Side-chain swaps in a minibinder against LolA

A tyrosine on one strand of the target sits where polar and oily contacts meet, hydrogen bonding to the starting binder while lying against its nonpolar side chains. The target is LolA, the outer membrane lipoprotein carrier protein, from Bacteroidota, and the binder is a helical protein of 89 residues. All structures and binding effects here are computed, and only experiments could confirm them.

Target sequence: MKKLFLLLFGSFTLFINAQDQDPKAKLILDDLSKTTKSYKTITADYNLVMYNKDKKLLEKQSGKVLIKGQKFKLEIPGNTIVCDGKTLWNNNKDAKEVTIKNFDATNEDQLNPSKIFTMYETGYKYKFDKEEKIGAVTYNVIDLFPAVKPEKKKFHTIKLYVDKTKKQVGQLKMLMKDGGTQVYEIKTLKPNVEMPDNLFVFDLKGFKADQINDERD

Starting binder: GETSEEAAERFFREQRDLINYLKDNNGDFARAVDRAVRRYVREGISPPEALGKVARALEKIDSPAARVLLSKIRLVRFTMSFLELTREN

That tyrosine is LolA's Tyr184. The binder's fourth helix meets it with Phe78, Ser81, Phe82 and Leu85, while the third helix lies beside the target's Leu58. Each round makes one or more swaps in the reference, the best binder so far, which at first is the starting design.

With tryptophan in place of Gly52 and arginine in place of Glu88, the binder of round one likely ranks alongside the reference. In the third helix, Gly52 only grazes LolA's Leu58, whereas tryptophan covers it and Leu57 and hydrogen bonds to the Leu58 backbone. In the binder's tail, Arg88 replaces a like-charge encounter with the target's Glu108 by a backbone hydrogen bond. Both look helpful, so the contacts do not explain the tie, and neither is kept.

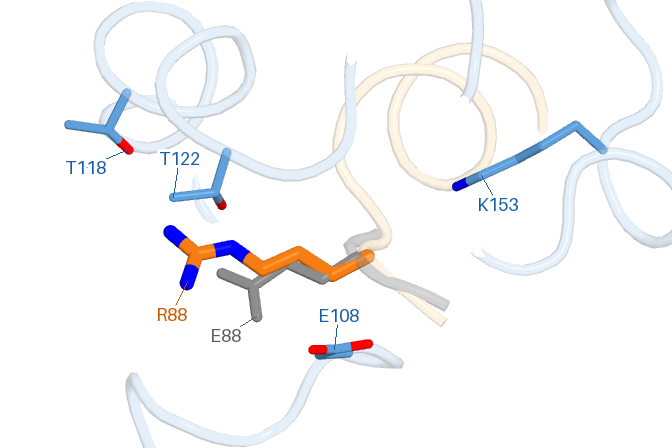
Arginine in place of Glu88 near LolA's Glu108 and Thr122, with the old side chain gray, the new one orange and target residues blue. Here and below, any dashes link polar atoms that lie close in one sampled model; only those that persist from model to model count as bonds in the text.

Round two puts methionine in place of Val68 and leucine in place of Phe78, and the modelled interaction is undisturbed. On the fourth helix, Met68 touches the target's Asp94 and Ala95, as valine does. Leu78 still reaches LolA's Leu48 and Ile76 but loses Tyr46, Leu74, Leu111 and Tyr184. A smaller nonpolar residue seems tolerable here, at least in this pairing. The reference stands.

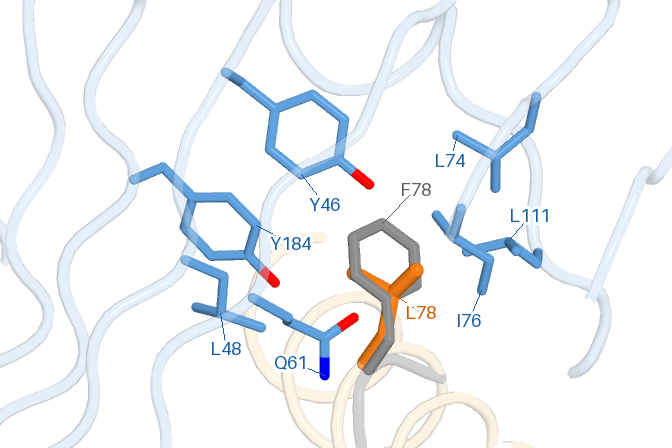
Leucine in place of Phe78 among LolA's Tyr46, Leu48, Ile76 and Tyr184.

Following the swap to methionine in place of Arg77 in round three, the binder is predicted to bind more tightly. The arginine, on the fourth helix, forms a salt bridge with LolA's Glu59 and a hydrogen bond to its Leu58 backbone. Methionine gives up both but still rests against the target's Met50 and Glu59. Plausibly it supplies the same packing without the cost of drawing a charge partly out of water. Met77 is carried forward.

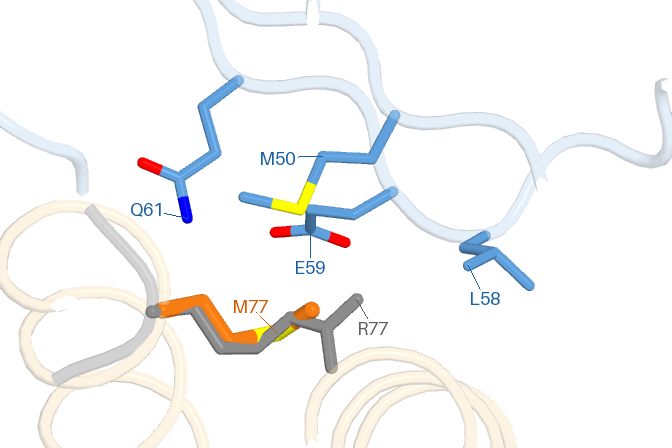
Methionine in place of Arg77 beside LolA's Met50, Leu58 and Glu59.

Should round four's isoleucine in place of Pro48 and arginine in place of Leu83 be adopted, the target is expected to be held about equally tightly. The proline, in the third helix, hardly reaches LolA's Leu58 and Gln182, while isoleucine settles against its Met50. Arg83 keeps leucine's contact with the target's Asp109 and adds a hydrogen bond to its backbone, but the binder's Arg87 loses its salt bridge to that aspartate. Gains and losses may cancel, and both swaps are set aside.

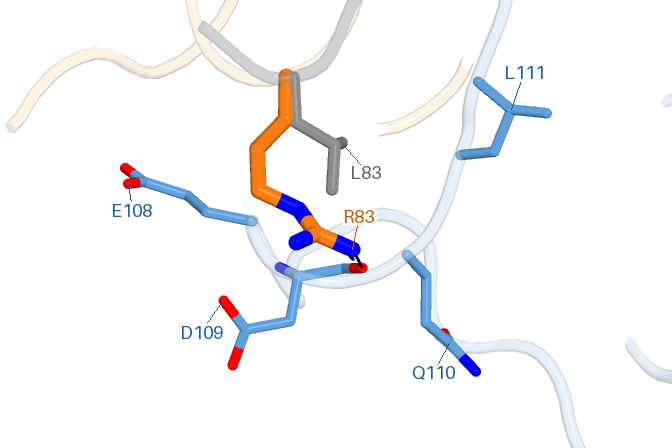
Arginine in place of Leu83 beside LolA's Glu108, Asp109 and Gln110.

Round five looks at methionine in place of Glu84 and histidine in place of Arg87, which scarcely move predicted binding. Near the end of the fourth helix, Met84 stays against LolA's Lys154 but loses the hydrogen bond to its backbone, and trades the target's Phe155 for Met176. In the tail, His87 offers LolA's Asp109 a hydrogen bond instead of a salt bridge. These binder charges appear dispensable when replaced together, and the reference is unchanged.

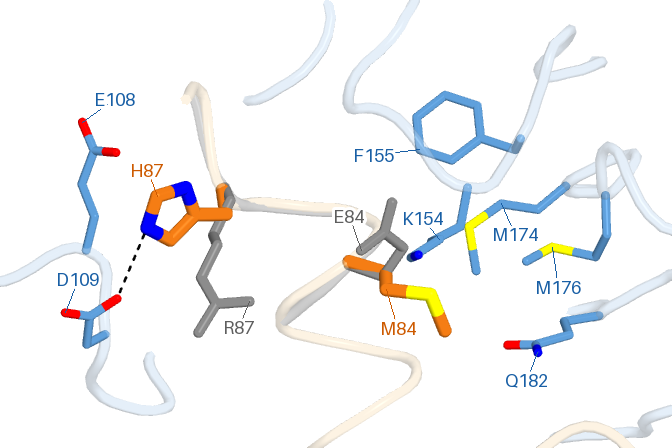
Methionine in place of Glu84 and histidine in place of Arg87, with LolA's Asp109, Lys154, Phe155 and Met176.

With tyrosine in place of Leu75 and aspartate in place of Glu88, the round six binder likely ranks level with the reference. Leu75, midway along the fourth helix, touches LolA's Asn79, and the larger ring also reaches its Ile76, Ile81 and Asn90. However, the binder's Ser71 loses a backbone hydrogen bond to that same Asn79, and Asp88 still holds a negative charge near the target's Glu108. The wider contact may simply be offset, and neither swap stays.

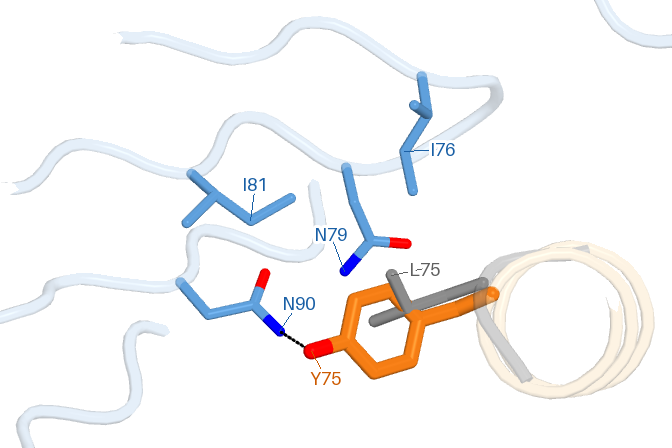
Tyrosine in place of Leu75 among LolA's Ile76, Asn79, Ile81 and Asn90.

Arginine in place of Leu83, alone in round seven, leaves the computed interaction much as it is. Where leucine only leans on LolA's Asp109, arginine adds a salt bridge, but the binder's Arg87 again loses its own. The arginines seem to compete for the same carboxylate, so the bridge merely changes hands. Leu83 remains.

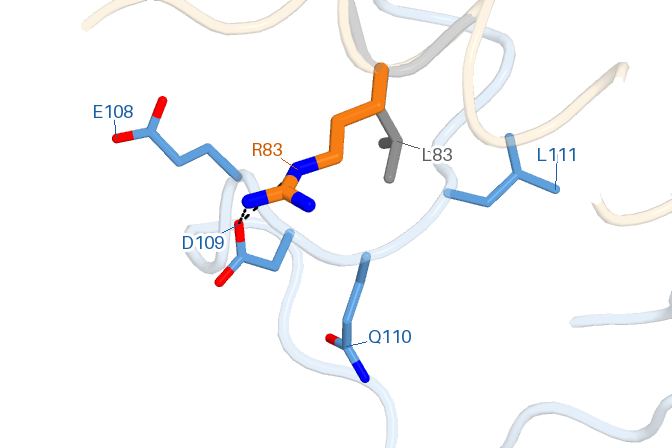
Arginine in place of Leu83 with LolA's Asp109, Gln110 and Leu111.

Following round eight's asparagine in place of Leu83 and serine in place of Leu85, the binder is predicted to bind about as tightly as the reference. Leu85 sits among LolA's Ile116, Met119, Ile158, Met174 and Tyr184, of which the small serine retains only Met174. Asn83 hydrogen bonds to the target's backbone at Glu108 and Asp109, and the binder's Thr79 and Thr86 gain packing. These may compensate, though the tie is surprising after so much nonpolar contact is lost. The swaps are dropped.

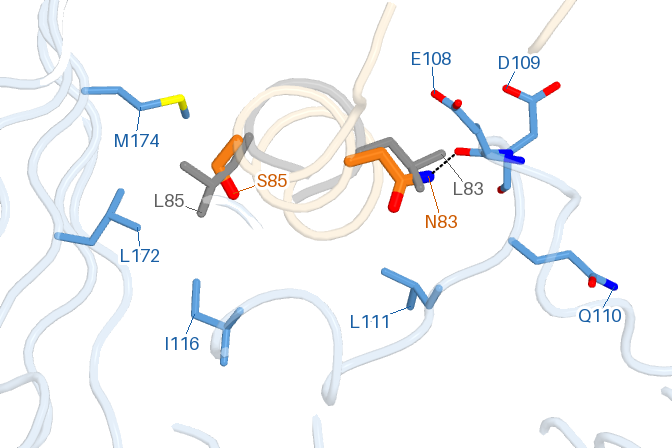
Serine in place of Leu85 and asparagine in place of Leu83, with LolA's Glu108, Asp109, Ile116 and Met174.

Should arginine in place of Asn25 be adopted, as round nine tests, LolA is expected to be held about as tightly. Neither residue makes lasting contact with the target from this spot in the first helix, which probably explains the indifference. Asn25 stays.

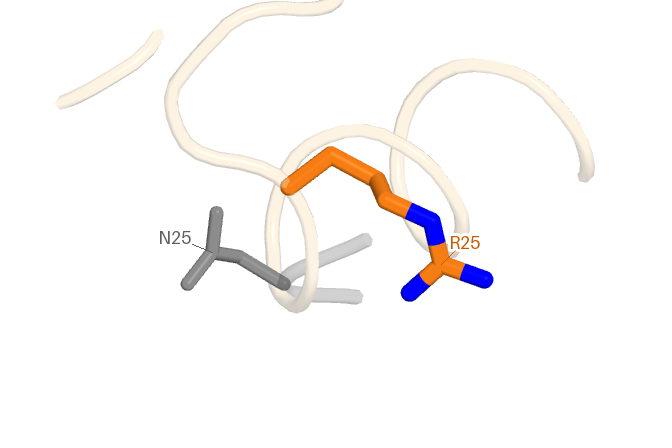
Arginine in place of Asn25, with the old binder overlaid on the new pose and no target residue near enough to draw.

Round ten examines tyrosine in place of both Ser46 and Asn89, a pair that impairs predicted binding. In the loop before the third helix, Ser46 skims LolA's Asp178, and tyrosine only brushes its Met50 and Gln182. At the binder's tip, Tyr89 exchanges contact with the target's Val148 for Lys149, Lys152 and Lys153. Flexible lysines may make a poor seat for the ring, but either swap could be responsible. Both are discarded.

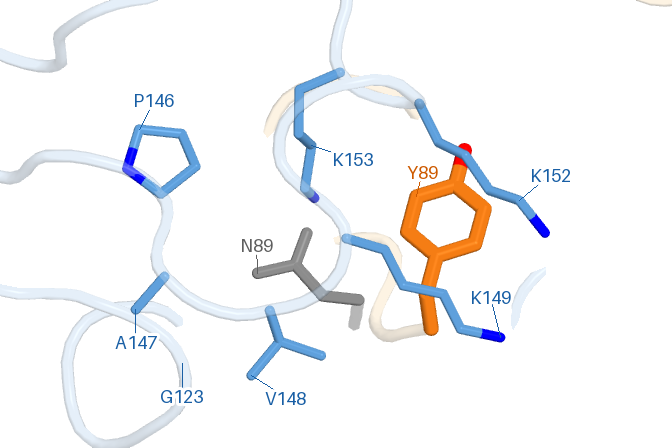
Tyrosine in place of Asn89 near LolA's Val148, Lys149, Lys152 and Lys153.

With threonine in place of Leu75 and leucine in place of Ser81, round eleven's binder likely ranks below the reference. Thr75 keeps the contact with LolA's Asn79, adds a hydrogen bond to it and touches its Ile76. Leu81 lies against the target's Leu48 and Gln182 but cannot reproduce serine's hydrogen bonds to Gln182 and Tyr184. Leaving those polar groups unpartnered is a plausible cost, although the swaps are not separated and the binder's Arg56 also loses a salt bridge to LolA's Glu59. The reference holds.

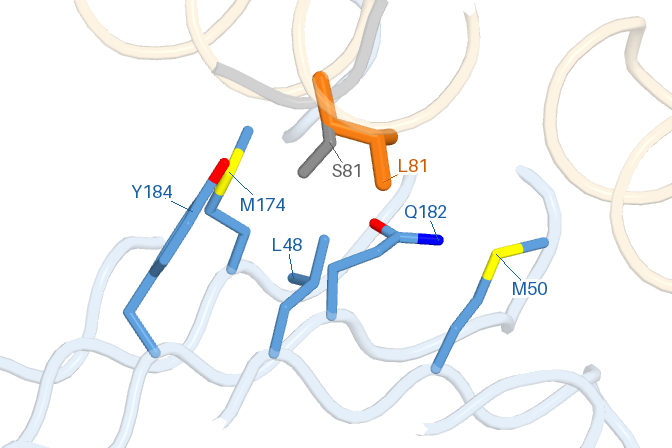
Leucine in place of Ser81 among LolA's Leu48, Gln182 and Tyr184.

Round twelve tries isoleucine in place of Pro48 by itself, and the modelled interaction is essentially undisturbed. As in round four, proline's glancing contacts give way to packing against LolA's Met50. The nonpolar match is reasonable, but the binder's Glu59 now approaches the target's Glu59, a possible offsetting repulsion. The reference keeps its proline.

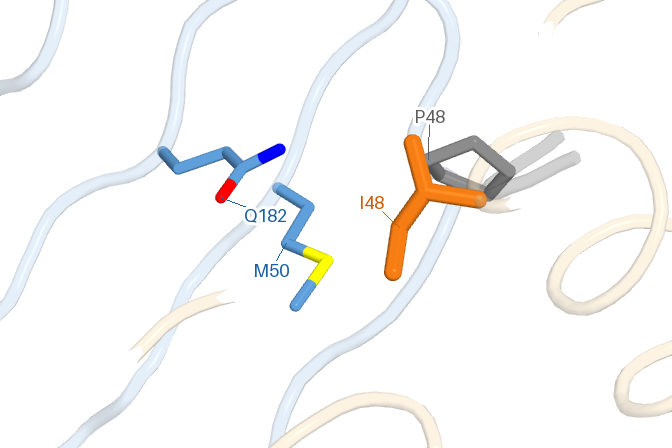
Isoleucine in place of Pro48 beside LolA's Met50 and Gln182.

Following round thirteen's glutamate in place of Arg35 and isoleucine in place of Pro48, the binder is predicted to bind more tightly. Ile48 again meets LolA's Met50, while position 35, in the second helix, has no stable target contact before or after. Elsewhere, the binder's Glu5 gains a salt bridge to the target's Lys154, and the binder's Ser71 a hydrogen bond to the target's Asp94. Since isoleucine alone ties, the gain points to Glu35, by itself or together with Ile48. The charge reversal may suit LolA's lysine-rich loop from a distance or shift the pose, but no direct contact explains it. Both swaps enter the reference.

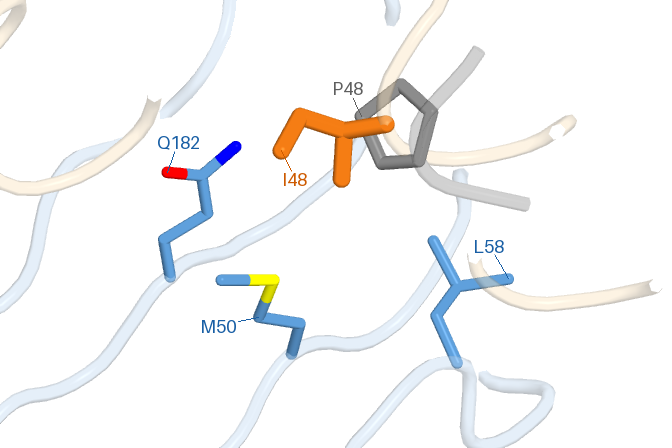
Isoleucine in place of Pro48 with LolA's Met50, Leu58 and Gln182.

Should methionine in place of Arg74 be adopted in round fourteen, the target is expected to be held about equally tightly. On the fourth helix, methionine preserves the packing against LolA's Glu59, Gln61 and Pro77 and the backbone hydrogen bond to Gln61, but loses the salt bridge to Glu59. The exchange favored at position 77 is thus neutral here, perhaps because these surroundings are more polar. Arg74 is retained.

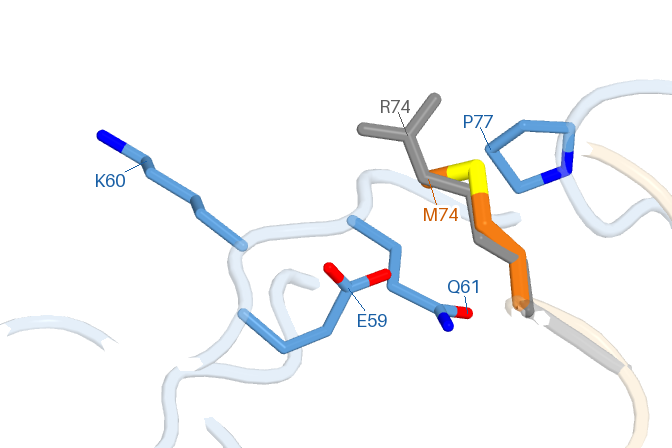
Methionine in place of Arg74 beside LolA's Glu59, Gln61 and Pro77.

Round fifteen considers valine in place of Thr79 and histidine in place of Glu88, which together impair predicted binding. Position 79, on the fourth helix, only grazes LolA's Leu111 either way. His88 removes the like-charge pairing with the target's Glu108, touches its Met119 and hydrogen bonds to its backbone at Met119 and Thr122. Yet the bonds that the binder's Glu5 and Ser71 gain in round thirteen disappear, so local gains may come at the expense of the wider fit. Neither swap is kept.

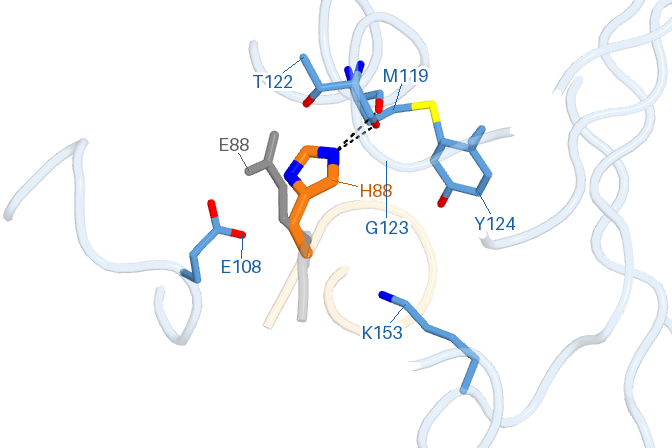
Histidine in place of Glu88 near LolA's Glu108, Met119 and Thr122.

The best design is that of round thirteen, carrying Glu35, Ile48 and Met77. It ranks far above the starting binder in predicted binding, and its interface is modelled with confidence.

Final binder: GETSEEAAERFFREQRDLINYLKDNNGDFARAVDEAVRRYVREGISPIEALGKVARALEKIDSPAARVLLSKIRLVMFTMSFLELTREN

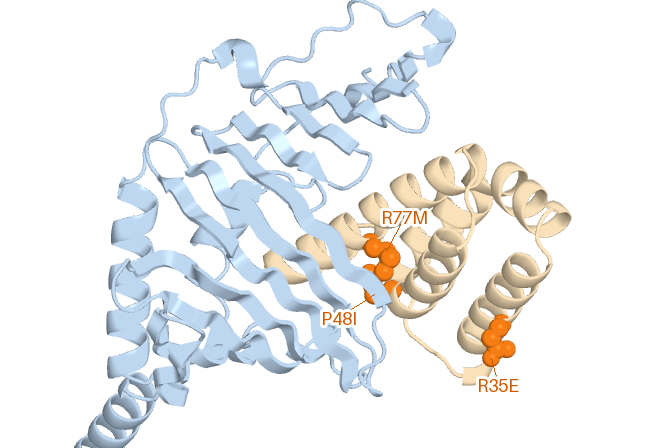
The whole final complex, with LolA pale blue, the binder pale orange and the side chains that differ from the start as orange spheres.

Against LolA, the predictions favor a fourth helix that lays nonpolar side chains at 78, 82 and 85 into the hydrophobic surface around the target's Tyr184, with a small hydrogen-bonding residue at 81 facing it and the target's Gln182. Smaller residues at 78 and 85 are tolerated in paired swaps, without gain. The binder's Phe82, and its Ser71 bonding to LolA's Asn79, Asn92 and Asp94, look central but are never varied. Beside the target's Met50, the predictions prefer methionine to arginine at 77, and favor isoleucine at 48 when glutamate occupies 35.

They disfavor leucine at 81 with threonine at 75, tyrosines at both 46 and 89, and valine at 79 with histidine at 88. Extra bulk at 52 or 75 and a new salt bridge from 83 bring no predicted benefit in the variants tried, so each added contact is best weighed against what the rest of the interface gives up.